# Nanobody variants against a CheY-like chemotaxis protein

Target, a CheY-like chemotaxis protein from Alphaproteobacteria: MLQTTRNLILVEDEPLLAMMLGQTVQELGWIIDGTAYTEAGAYDLLSKCHPKLALLDLHLGATTSLAIASACRDRHIPVVFMTGYTARDIPPQCGDAPIVSKPFSSDELERAIARATENSAT

Starting nanobody, numbered sequentially: QVQLQESGGGLVEAGGSLRLSCLGSGLTTPFAIMGWFRQAPGKEREFVASINLDGSSINYADSVKGRFTISRDNAKNTVYLQMSSLKPEDTAVYYCAGLTPTYRLVWGQGTQVTVSS

All structures and binding effects described here came from computation rather than measurement.

## CDR3 and the target surface from L16 to S106

The first candidate carried R104Q, at a CDR3 arginine with no steady target contact. Its predicted consequence was improved binding, and it became the incumbent. Q104 packed against target P103, as did binder T102. A shorter, neutral side chain may have settled more readily against the proline ring.

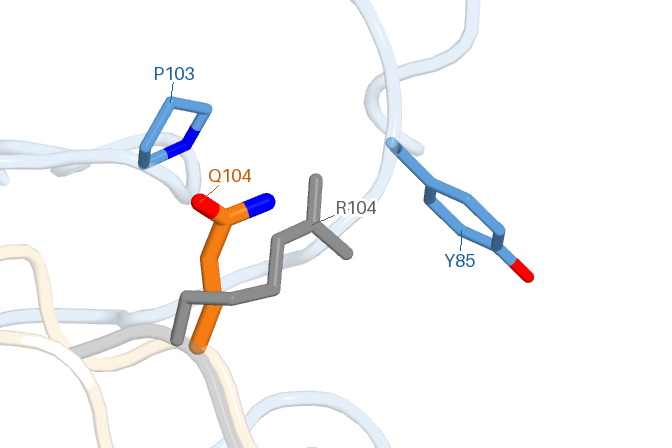
R104Q near target Y85 and P103, with the old side chain gray, the new one orange and target residues blue. In every panel, a dashed line is a polar contact in that particular model; the text goes by what most predictions agree on, which may be fewer bonds.

The next candidate was L99Y+Y103F. Binder L99 had rested on target L17 and M20, while Y103 packed on target L17, M20, L21 and F104 and hydrogen-bonded to T24 and S106. The pair made for a better predicted binder and was carried forward. Y99 additionally reached target L16, and F103 replaced the hydrogen bonds with packing. Broader nonpolar contact may have helped, although neither mutation was isolated.

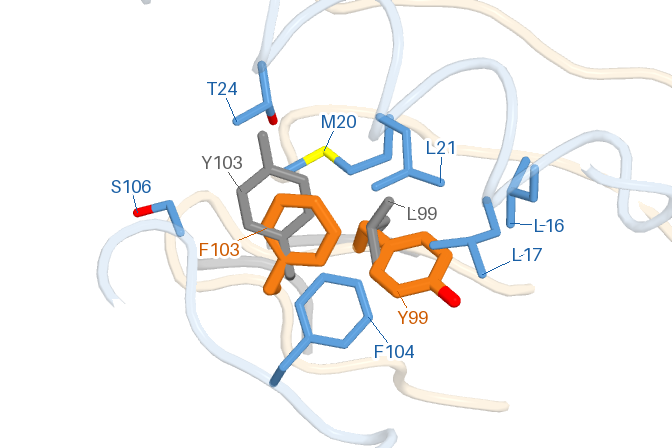
L99Y+Y103F near target L16, L17, M20, L21 and F104, with the earlier binder overlaid on the new pose.

## CDR1 and its CDR3 neighbours

In I33P+I51Y+G98A+F103L, binder I33 had packed on target L16, M19 and M20, and F103 on the patch around target L21. I51 and G98 had only grazed target M19 and L16, respectively. The variant was predicted to bind far worse. It had no reliable pose, and the loss could not be assigned to any one mutation.

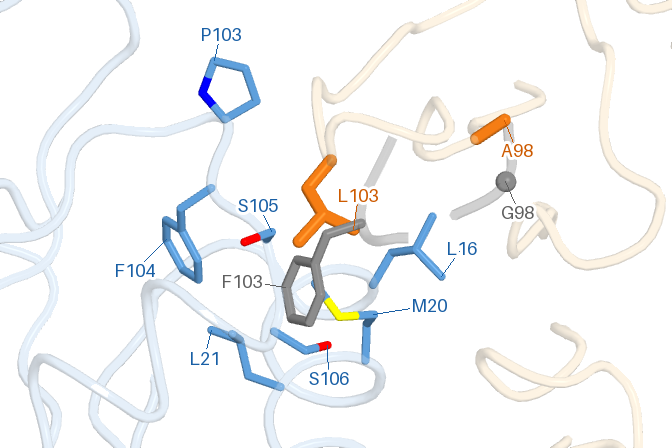
G98A and F103L near target L16, M20, L21 and F104.

The binder was then changed by I33L alone, at the residue lying on target L16, M19 and M20. What followed was severe predicted impairment, with no dependable binding geometry. Leucine and isoleucine are similar in size and hydrophobicity, so this position probably depended on shape, particularly isoleucine's branch next to the backbone (β-branching).

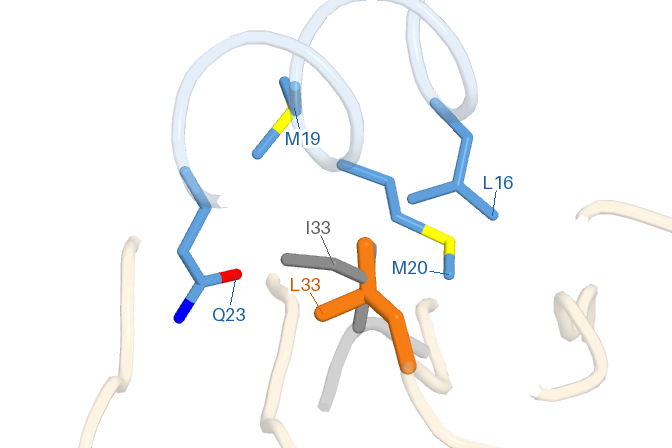
I33L near target L16, M19, M20 and Q23.

T29L+F103Y altered a CDR1 threonine without steady contacts and the ring packed around target L21. The computed outcome was essentially no change, and the incumbent stayed. Binder L29 also lacked steady contacts, while Y103 hydrogen-bonded to target T24 and N52 to target Q23. The hydroxyl's bond may only have repaid the cost of removing it from water.

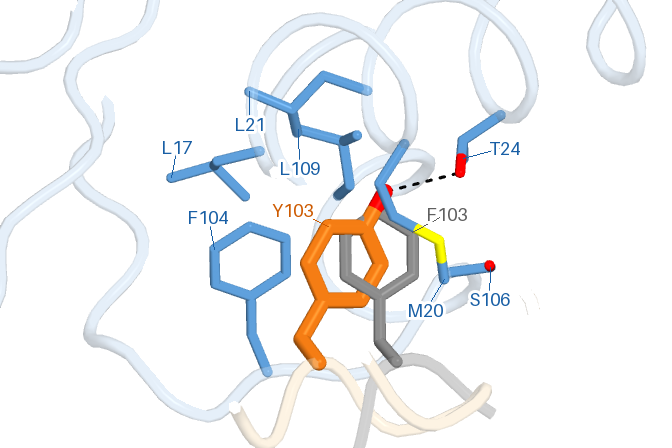
F103Y near target L17, M20, L21, T24 and F104.

T29L recurred in T29L+Y99I, which also replaced the tyrosine covering target L16, L17 and M20. Modelled binding improved greatly, making this the incumbent. I99 kept the same partners, and binder F37, F47 and T102 regained packing on target P15, M19 and P103, respectively. Since L29 still made no steady contact, the likelier cause was a compact I99 letting the surrounding surface seat better.

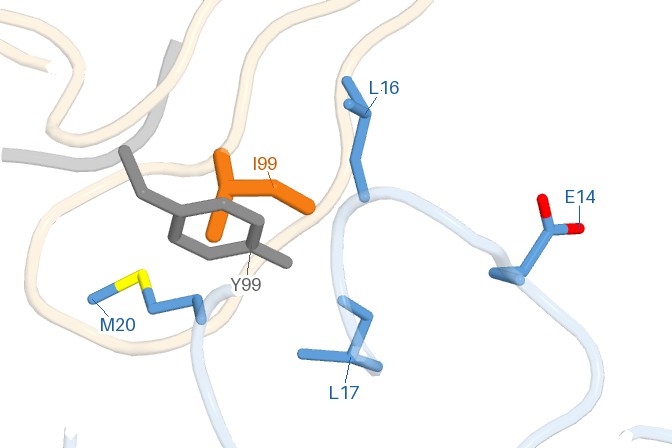
Y99I near target E14, L16, L17 and M20.

## The CDR3 loop and its flanks

F103W+Q104Y enlarged the ring lying on target L17, M20, L21, T24 and F104, and the glutamine on target P103. Together they made for a much worse binder in the model. W103 lost target L17 and T24, Y104 found no steady partner, and binder T102 no longer packed on target P103 or F104. The added bulk seems to have displaced this stretch of CDR3.

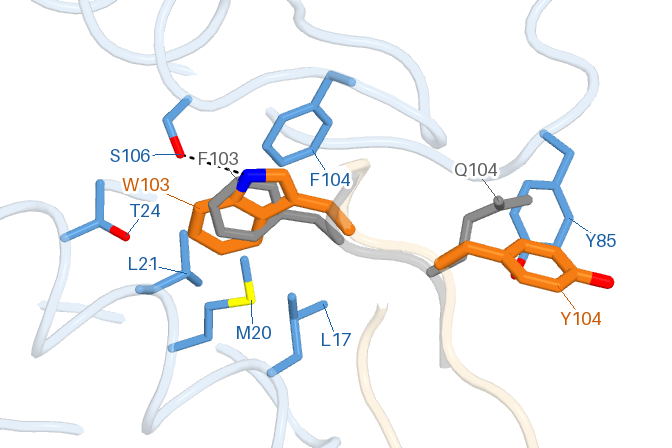
F103W+Q104Y near target M20, L21, Y85 and F104.

Before G35E+P101T, binder G35 had barely reached target L16, and P101 had brushed target M20 and F104. The variant was expected to bind far more weakly, and no credible pose emerged. A carboxylate crowded against a leucine was one plausible cause, but removing the proline could also have altered the loop.

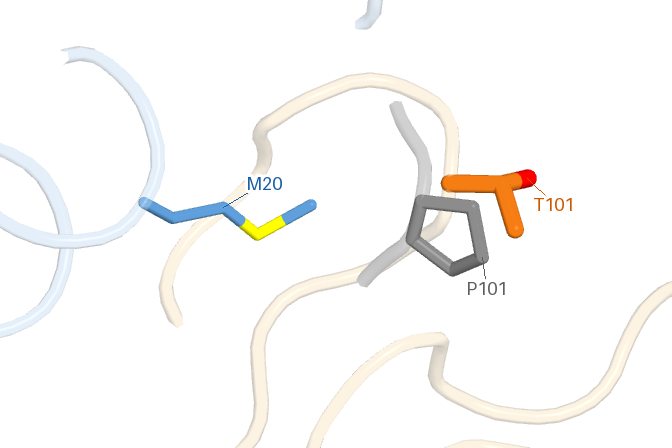
P101T near target M20.

S57A+G98L changed two residues in marginal contact, S57 with target Q23 and G98 with target L16. No net effect on binding was predicted, and the incumbent was kept. A57 skimmed target M19, and L98 still only grazed target L16 despite its size. Neighbouring contacts were gained and lost, apparently in balance.

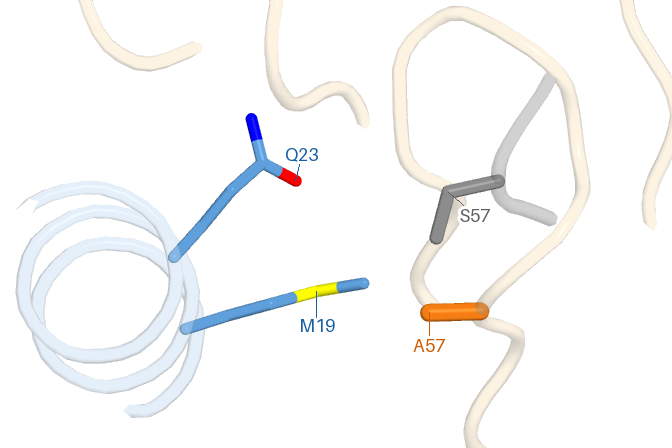
S57A near target M19 and Q23.

F103I+L105V replaced the ring on the target's L21 patch and a leucine packed against target E14. The result was a steep decline in predicted binding, without a reliable pose. Isoleucine may have lacked the ring's breadth, although the shortened side chain at 105 could have contributed.

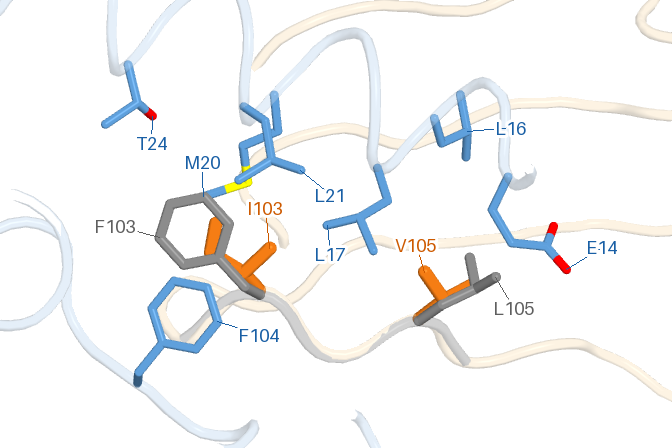
F103I+L105V near target E14, L17, M20, L21 and F104, with the variant overlaid on the earlier design's pose.

I33L+G98L+I99F+Q104R touched much of the interface. Binder I33 had packed on target M19 and M20, I99 on target L16, L17 and M20, and Q104 on target P103, while G98 grazed target L16. Computed binding worsened sharply, and the pose became uncertain. I33L had been damaging alone, so the result said little about the other mutations.

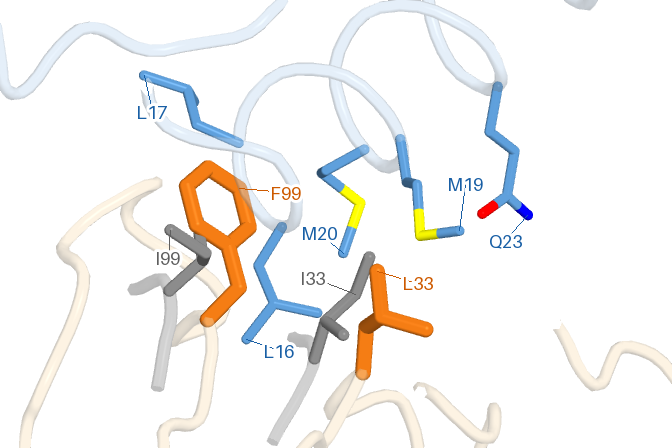
I33L and I99F near target L16, L17, M19 and M20.

L105D put an acid in place of the leucine that lay against target E14. It made for a far poorer predicted binder. D105 lost that contact and packed on target L16 instead. Repulsion from the glutamate and the cost of placing a charge against a leucine were the likely reasons.

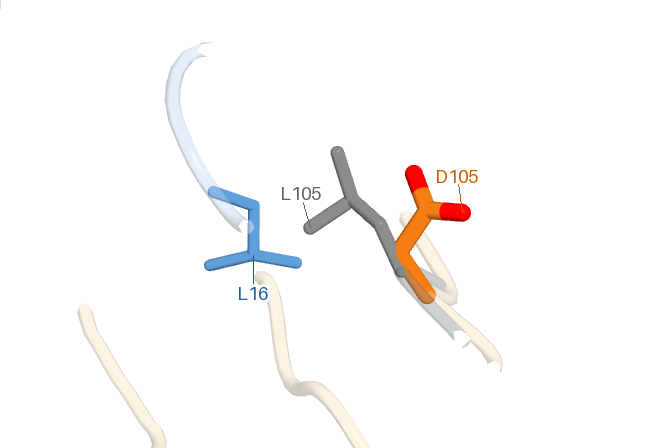
L105D near target L16, with the earlier binder overlaid on the new pose.

In A97M+Q104Y, the alanine had barely met target L16 and the glutamine had packed on target P103. The variant was modelled as binding much worse. M97 packed on target L16, but Y104 only brushed target P103, and binder I33, F47 and F37 lost their packing on target M19 or P15. The larger side chains may have shifted the binder, gaining contact with target L16 at the expense of the wider fit.

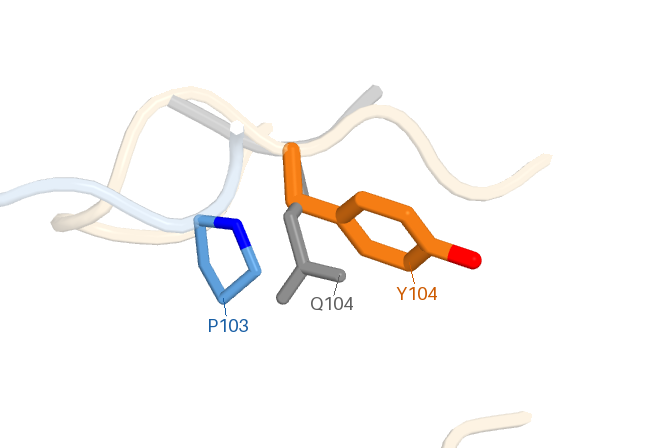
Q104Y near target P103.

The binder was next changed by I99R, at the residue resting on target L16, L17 and M20. Strong impairment was predicted, and no trustworthy pose remained. These nonpolar partners probably offered nothing to compensate a buried positive charge.

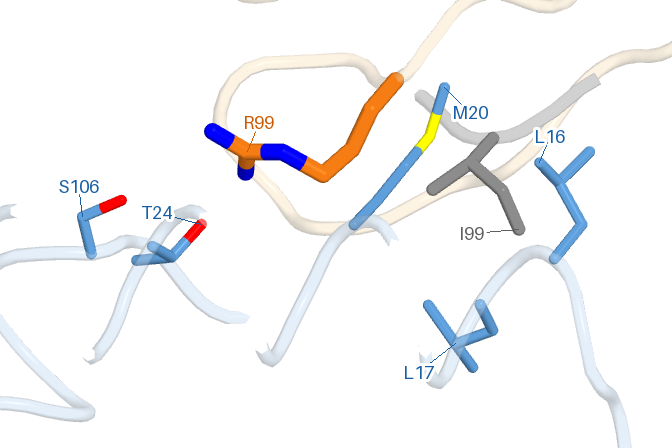
I99R near target L16, L17, M20, T24 and S106.

I33Y+F103I exchanged the isoleucine on target M19 and M20 for a ring, and the ring around target L21 for isoleucine. Predicted binding fell steeply, again without a well-defined pose. Both positions appeared sensitive to shape, although this pair could not separate their effects.

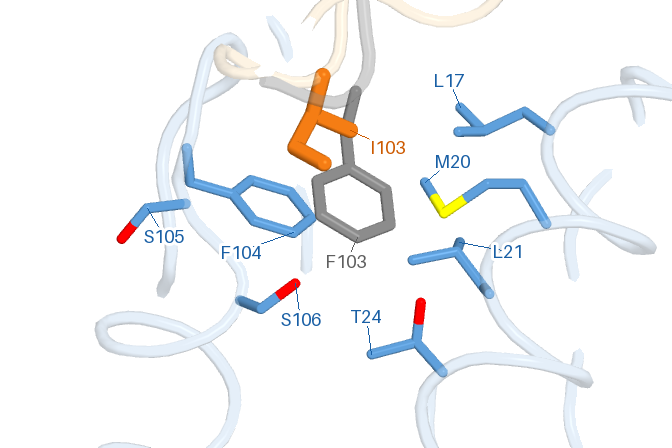
F103I near target L17, M20, L21, T24 and F104.

## CDR2 and the target helix at M19 and Q23

S57T added a methyl group to a serine that barely reached target Q23. Predicted binding held roughly level, and the mutation was not retained. T57 made no steady contact, consistent with a peripheral position.

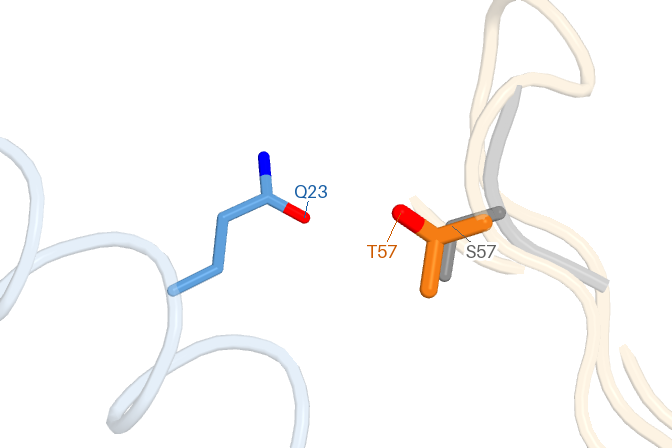
S57T near target Q23.

N59V replaced an asparagine in light contact with target M19. It made for an essentially unchanged binder in the calculation, so the incumbent remained. V59 did pack on the methionine, but this added contact was apparently too minor to matter.

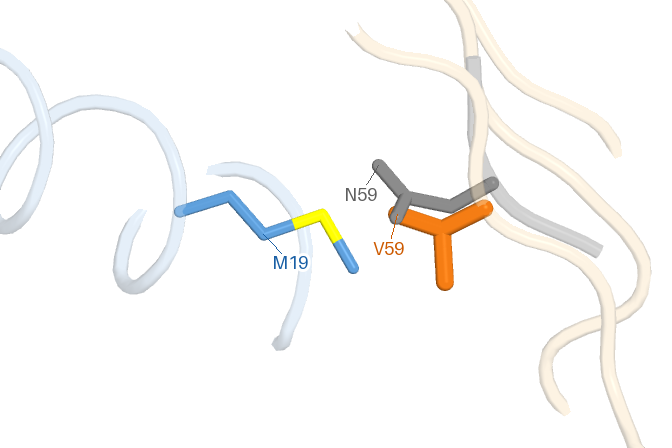
N59V near target M19.

In S50N+I99L, the serine had grazed target L16 and M19, and the isoleucine had packed on target L16, L17 and M20. The variant was predicted to bind far worse. N50 packed on target L16 and M19, L99 kept the same partners, and binder F47 lost target M19. The contacts alone did not explain so large a drop; a polar amide against nonpolar residues or the loss of β-branching at 99 may have been responsible.

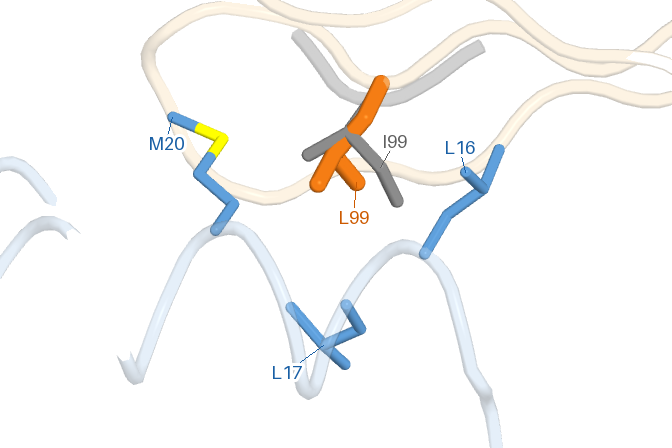
I99L near target L16, L17 and M20.

S50K+S57G+I99V+P101A altered the same two residues, along with S57, which brushed target Q23, and P101, which brushed target M20 and F104. What followed was enhanced predicted binding, and the candidate became the incumbent. K50 packed on target M19 and hydrogen-bonded to Q23, which also bonded to binder N52. V99 preserved the packing at its position, A101 stayed marginal and G57 had no steady contact. Lysine's nonpolar stem and polar tip plausibly suited the methionine and glutamine, but no mutation was isolated.

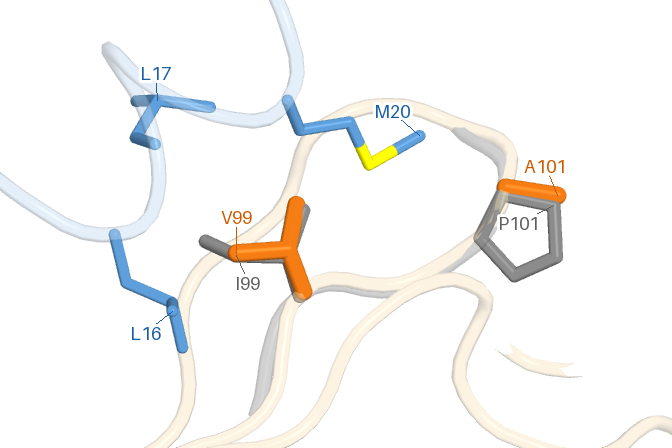
I99V and P101A near target L16, L17 and M20.

## The resulting interface

The best design carried T29L+S50K+S57G+L99V+P101A+Y103F+R104Q relative to the start. It had a confidently modelled interface and far better predicted binding.

Final sequence: QVQLQESGGGLVEAGGSLRLSCLGSGLTLPFAIMGWFRQAPGKEREFVAKINLDGSGINYADSVKGRFTISRDNAKNTVYLQMSSLKPEDTAVYYCAGVTATFQLVWGQGTQVTVSS

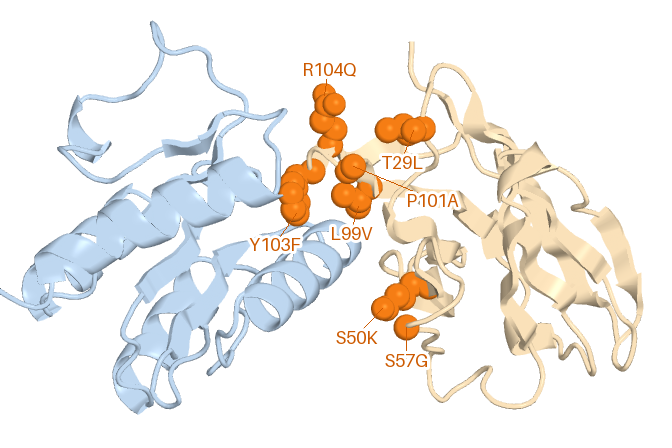
The final complex, with the target pale blue, the binder pale orange and side chains differing from the start as orange spheres.

The predictions favored closely fitted nonpolar side chains on the target helix bearing L16, L17, M20 and L21. On the binder, that meant isoleucine at 33, a compact β-branched isoleucine or valine at 99, and phenylalanine or tyrosine at 103. Binder A32, F37, F47 and L105 extended the packing across target M20, P15, L16, M19 and E14.

At the edges, the models favored glutamine at binder 104 against target P103, beside a backbone hydrogen bond between binder T102 and target F104. Binder K50 and N52 supplied polar partners for target Q23, although their individual value was untested. The substitutions tried at 57 and 59 appeared to matter little.

The predictions argued against arginine at 99, aspartate at 105 and even the conservative leucine at 33. Tyrosine at 104 and tryptophan, leucine or isoleucine at 103 were also disfavored, though only in combination with other mutations. Throughout, preserving the fit of the nonpolar core appeared to count for more than adding contacts.